Researcher: The target is a C_GCAxxG_C_C family protein from Desulfuribacillus: METVTTAEVAKDKAMEAFKQKSNCCESMIRTSIELLELPIPPEVVNMGRFFQKGVAGSGCVCGALAGGMMILGYVLHDHPRGLEAAKKFEQGFREQNSSTCCRVIHKKQGMLNKITGSGCCSLTGNSAELLFSIIEEYKGE

The starting nanobody, numbered sequentially, is: QVQLQESGGGLVQAGGSLRLSCAVSGIRAGFSNMYWYRQAPGKQRELVAIIYFVDITEYADSAKGRFTISRDNTKNTVYLQMDNLKPEDTAVYYCNARYMGKEYWGQGTQVTVSS

Predicted starting complex, target first:
Amino acid sequence: METVTTAEVAKDKAMEAFKQKSNCCESMIRTSIELLELPIPPEVVNMGRFFQKGVAGSGCVCGALAGGMMILGYVLHDHPRGLEAAKKFEQGFREQNSSTCCRVIHKKQGMLNKITGSGCCSLTGNSAELLFSIIEEYKGE
Amino acid sequence: QVQLQESGGGLVQAGGSLRLSCAVSGIRAGFSNMYWYRQAPGKQRELVAIIYFVDITEYADSAKGRFTISRDNTKNTVYLQMDNLKPEDTAVYYCNARYMGKEYWGQGTQVTVSS
């Protein structure tokens, strides 16, 4: 029987949060608080509320990237290579999605994905997977 | 298979010190929230100390200033340093891990503090 990795668990959890009506940013924050059982109030998820389709809906920056970056700041704030981890997350996000801007990413998505929102759900899941792989790498030092 | 194995318990005189160890296998202690609990005879199990994934620590009031929880990720081991021990600290001490939404317990180690 195959063992499900930490990153795969995070991916599934983040996609579920998105399907339950959290935006990309809220989904990244909620998944991290819940799976890592971070000692912060669950209401902190609400800080992601206005990152839907970018900052205040402006089309940039993607909420999944913003939410993940906030979690990295919390988890790795004292890490001597914390900025390196943050850069790795941004670069990996850019490699996966070709851009950090929602409006550019949306232009590259197919019509069905735009209508159903499945591209955003998948993006959120992949972002959580990437985030947790980076956290595990840097916390395991 | 996840296993938590406590060691380091024993008999000590009041005022003495002990260091408990929890050897962890099957998961990474550095990617877990790790807990020490204790249960004295006839009492409910109580929280003693926490070390969170983010290395924030918390202590029960009875442990503050005397006990220190720590973690060595290279050995995948969590410690509880217990100083200035009192007879009231006599209990079975349990290691507990919470990892990705799941909870694991060790079998416990006996600490006995004589007056």

Modeller: All structures and binding outcomes here are predicted from modelled complexes rather than measured.

Researcher: What does F53V do in the nanobody's CDR2?

Modeller: Predicted affinity increases, making this mutant the current lead. Valine gives up the ring's packing against target L36, V75, I135 and K139 but keeps the backbone hydrogen bond to K139. Meanwhile, binder F31 reaches target F132, and binder N73 and Y99 hydrogen-bond to the target's K139 backbone and E136, respectively. The smaller residue may let its neighbours settle closer.

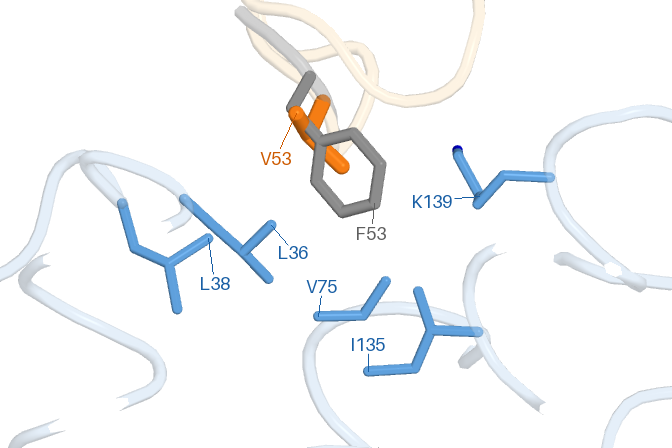
F53V near target L36, V75, I135 and K139, with the old side chain gray, the new one orange and target residues blue. Throughout, dashed lines are the polar contacts of just the one model drawn; the text goes by what most predictions agree on, which may be fewer bonds.

Researcher: And M100V, in CDR3?

Modeller: It is predicted to weaken binding. Methionine lies against target T6, V9, L35 and F132, all in helices. The shorter valine loses F132, suggesting that reach matters.

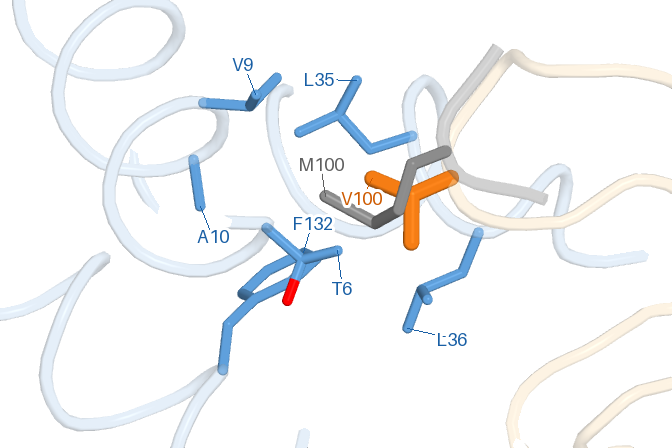
M100V beside target T6, V9, L35 and F132.

Researcher: How does Y52Q fare in CDR2?

Modeller: This mutant is expected to be a weaker binder. Both side chains touch target P39, in a loop, so the contacts don't explain the difference.

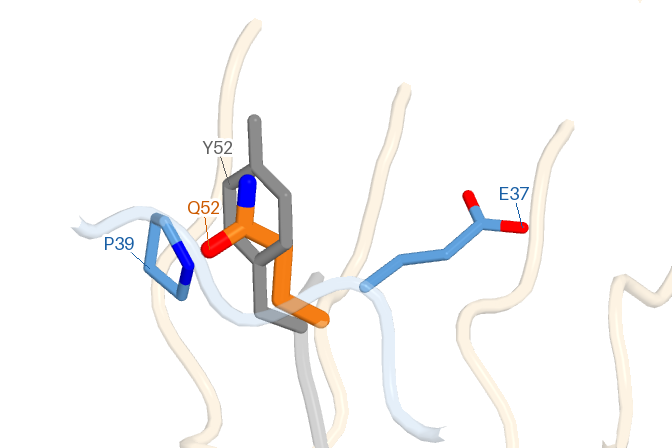
Y52Q with target E37 and P39.

Researcher: What about Y99W in CDR3?

Modeller: Predicted affinity decreases. Tyrosine rests against target T6 and hydrogen-bonds to E136. Tryptophan loses that bond and only grazes T6, perhaps because its larger ring fits poorly.

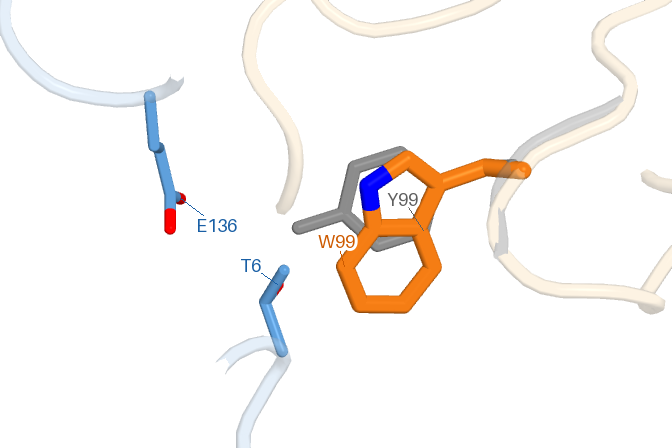
Y99W with target T6 and E136.

Researcher: What happens with N33G in CDR1?

Modeller: Binding is predicted to weaken sharply. Asparagine hydrogen-bonds to the backbone of target L36 and E37, whereas glycine makes no lasting contact. Binder Y35 gains a hydrogen bond to target E37 and binder V53 meets target K139, but these apparently cannot replace that anchor.

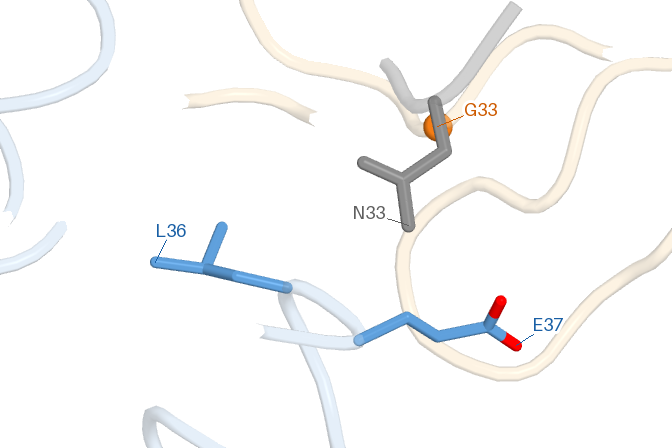
N33G beside target L36 and E37.

Researcher: And R28L in the same loop?

Modeller: It is expected to be a much weaker binder. Arginine lies against target G140, while the leucine mutant has no reliably modelled placement. A long, positive side chain may suit the acidic surroundings of target E136, though that is only an inference.

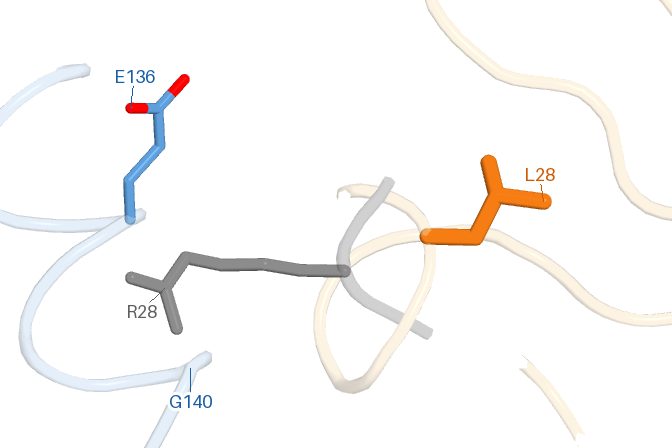
R28L near target E136 and G140.

Researcher: What does V53W do?

Modeller: Predicted affinity falls steeply. Valine's backbone hydrogen-bonds to target K139, but with tryptophan the complex is too uncertain to read contacts from. Since valine also outperforms phenylalanine, bulk seems unwelcome here.

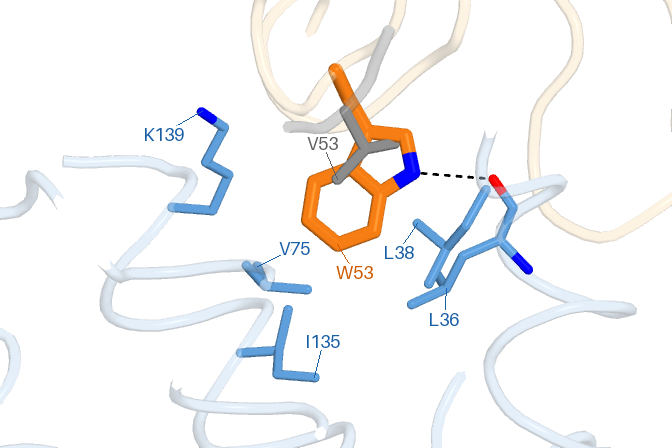
V53W among target L36, L38, V75, I135 and K139.

Researcher: How about F31W in CDR1?

Modeller: This is predicted to weaken binding greatly. Phenylalanine nestles among target T6, L36, F132, I135 and E136, a largely hydrophobic patch formed by helices. The mutant has no dependable docked position, possibly because tryptophan is too large for the space.

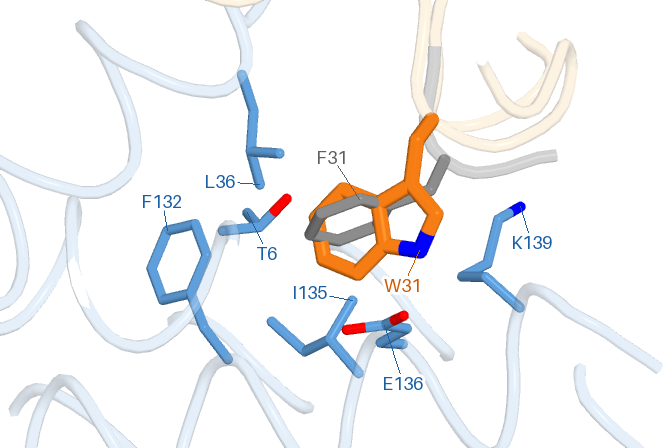
F31W with target T6, L36, F132, I135 and E136.

Researcher: And F31M?

Modeller: It is expected to be a stronger binder and becomes the current lead, carrying V53 along. Methionine keeps target T6, F132, I135 and E136, though not L36 in this model. Binder N33 loses its hydrogen bond to target L36, and binder Y99 its bond to target E136, while framework N73 and T74 settle against target K139 and E141. A flexible hydrophobic chain may fit the patch more easily than a rigid ring.

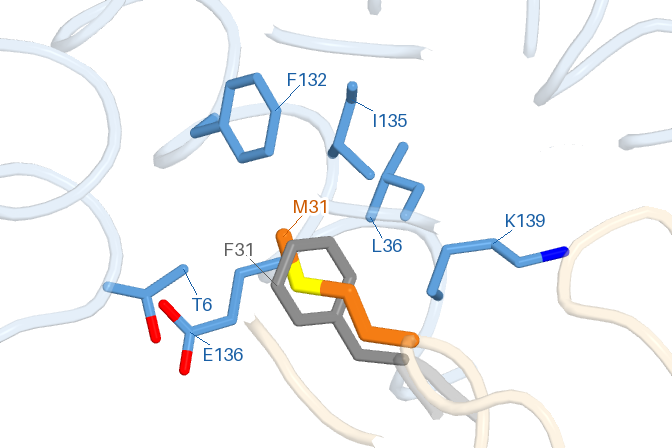
F31M beside target T6, L36, F132, I135 and E136.

Researcher: What comes of V54W in CDR2?

Modeller: Predicted affinity decreases sharply. Valine tucks against target P39, Y74 and V75, whereas the mutant cannot be placed with confidence. That hydrophobic spot may only have room for a compact side chain.

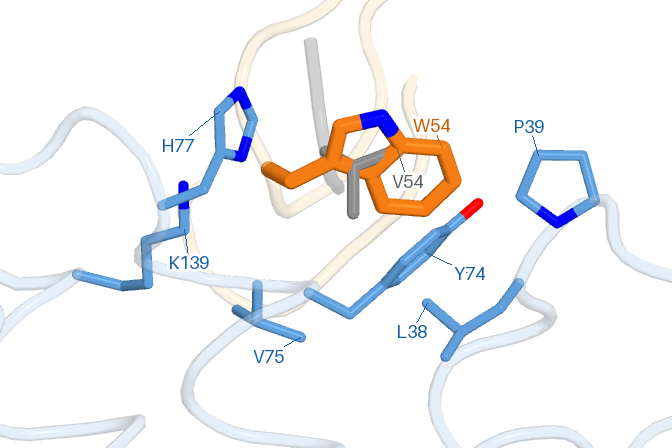
V54W near target P39, Y74 and V75.

Researcher: What about M100N?

Modeller: A much weaker binder is expected. Asparagine still touches target L35 and adds a hydrogen bond between their backbones, but loses T6, V9 and F132. A short polar group probably cannot cover this mostly nonpolar surface.

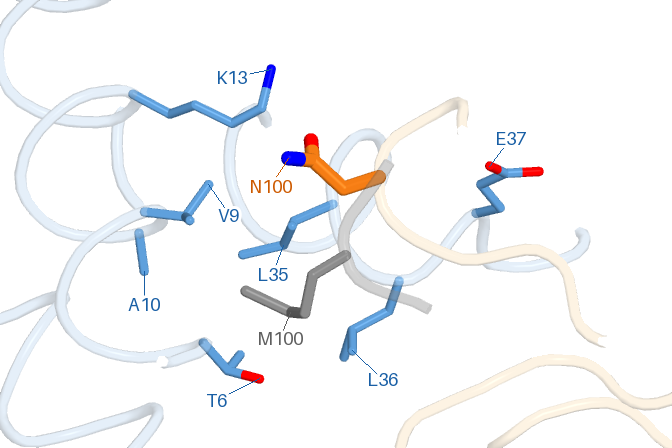
M100N with target T6, V9 and L35.

Researcher: How does M31I compare?

Modeller: Binding is predicted to weaken markedly. Methionine contacts target T6, F132, I135 and E136, while isoleucine yields no trustworthy arrangement of the complex. Hydrophobicity alone seems insufficient: isoleucine branches next to the backbone, unlike methionine or phenylalanine, and may be the wrong shape.

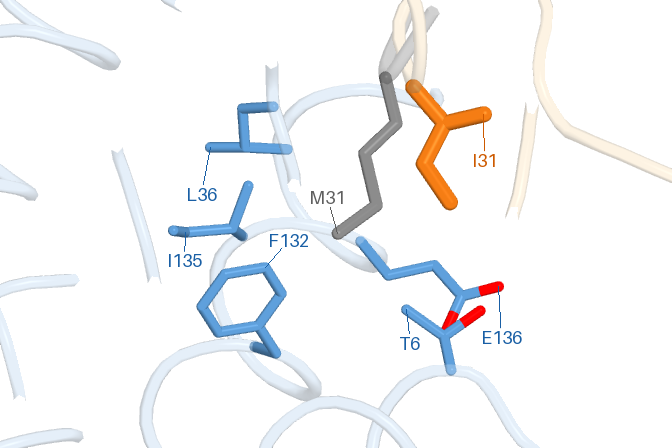
M31I laid onto the earlier design's pose, with target T6, L36, F132, I135 and E136.

Researcher: And Y52E?

Modeller: Predicted affinity decreases. Glutamate keeps tyrosine's contact with target P39. Binder V53 gains target L38 and binder R71 moves away from the like-charged target K139, but binder V54 loses target V75. That loss may contribute, as may a negative charge near target E37.

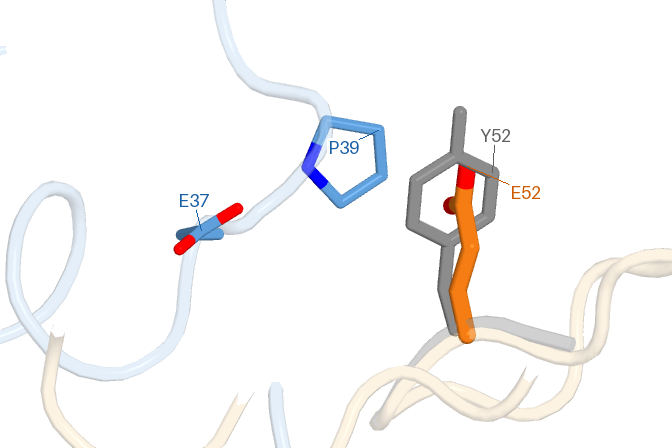
Y52E beside target E37 and P39.

Researcher: What does Y35K do, at the end of CDR1?

Modeller: It is predicted to weaken binding substantially. Tyrosine only brushes target E37, and lysine forms no stable contact despite its complementary charge. Binder M31 also loses target T6. These small changes hardly explain the drop; tyrosine might help support the nanobody's loops.

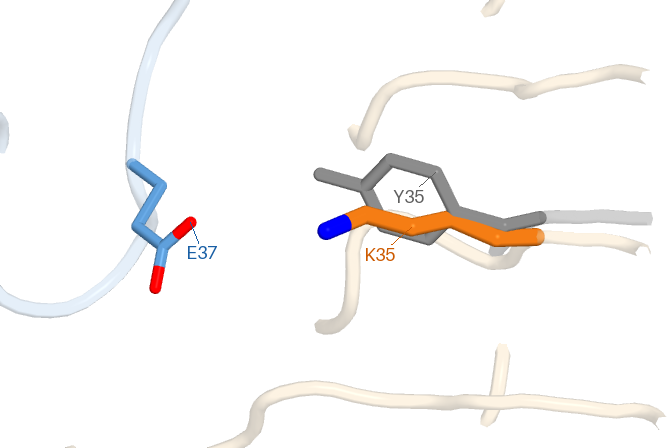
Y35K near target E37.

Researcher: What about Y99H?

Modeller: Predicted affinity increases, so H99 joins M31 and V53 in the current lead. Tyrosine, now hydrogen-bonded to target T6, gives way to a histidine that scarcely touches it. The contacts don't account for the gain, although the tryptophan result also fits a preference for a smaller ring.

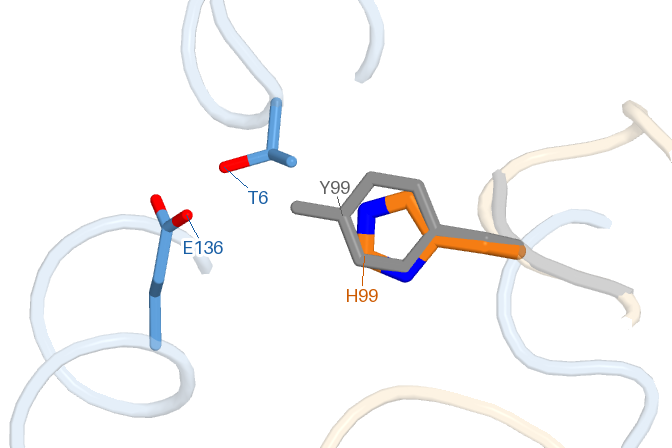
Y99H with target T6 and E136.

Researcher: How does M100Q fare?

Modeller: This mutant is expected to be a far weaker binder. Glutamine hydrogen-bonds to target T6 and retains L35, but gives up V9 and F132. Binder M31 loses target L36 and F132, both of which it touches in the current lead, and meets K139, whose backbone also bonds to binder N73. Glutamine is about as long as methionine, so nonpolar character appears to matter alongside reach.

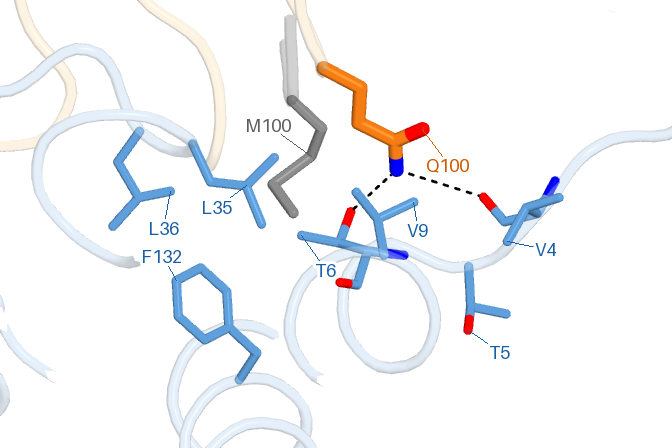
M100Q among target T6, V9, L35 and F132.

Researcher: And Y52T?

Modeller: Predicted affinity is essentially unchanged, and the current lead stays. Threonine makes only a glancing contact with target P39, and binder D55 loses its salt bridge to target K139. In exchange, binder R71 leaves that lysine's vicinity, binder V53 and N73 meet target L38 and G140, and binder M100 gains a backbone hydrogen bond with target L35. These shifts may cancel, so a ring at 52 seems dispensable.

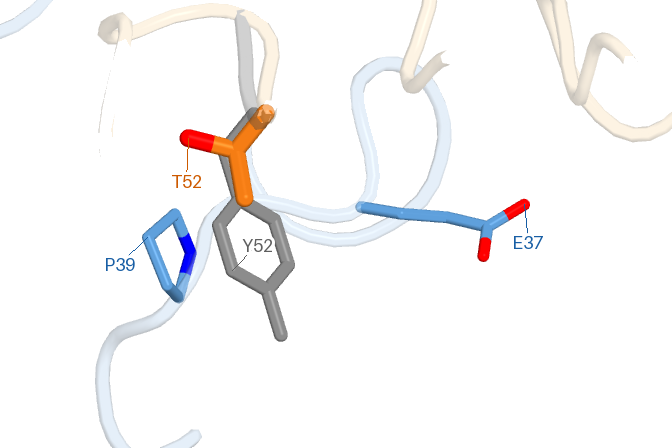
Y52T beside target E37 and P39.

Researcher: Which design comes out best overall?

Modeller: The one combining F53V, F31M and Y99H, which has a confidently modelled interface and is expected to be a much stronger binder than the starting nanobody.

Its sequence is: QVQLQESGGGLVQAGGSLRLSCAVSGIRAGMSNMYWYRQAPGKQRELVAIIYVVDITEYADSAKGRFTISRDNTKNTVYLQMDNLKPEDTAVYYCNARHMGKEYWGQGTQVTVSS

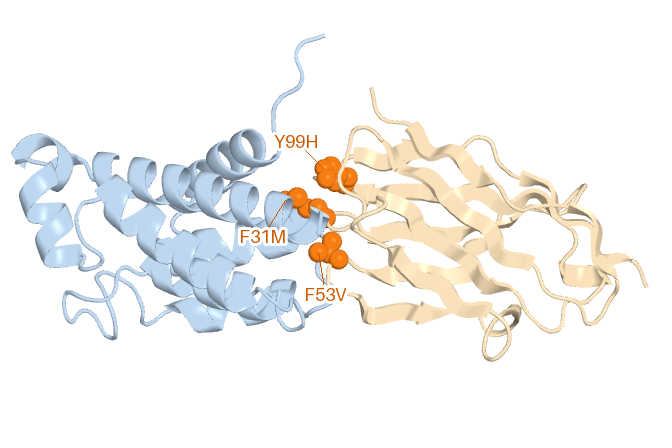
The final complex, with the target pale blue, the binder pale orange and side chains that differ from the start as orange spheres.

Researcher: What does this target want from a binder?

Modeller: The predictions favor flexible, unbranched hydrophobic side chains against its helices: binder M31 on target T6, L36, F132, I135 and E136, and binder M100 on target T6, V9, L35 and F132. They also favor compact valines at binder 53 and 54, the first bonding through its backbone to target K139 and the second meeting target P39, Y74 and V75.

Around those, they favor keeping binder N33 for its bond to the target's E37 backbone, binder R28 beside target E136 and G140, and binder Y35, with histidine at 99 and tyrosine or threonine at 52. Binder R98 and D55 form salt bridges with target E37 and K139, though no mutation tests them directly.

The predictions argue against tryptophan at binder 31, 53, 54 or 99, isoleucine at 31, glutamine or glutamate at 52, and short or polar residues at 100, even when they add a hydrogen bond.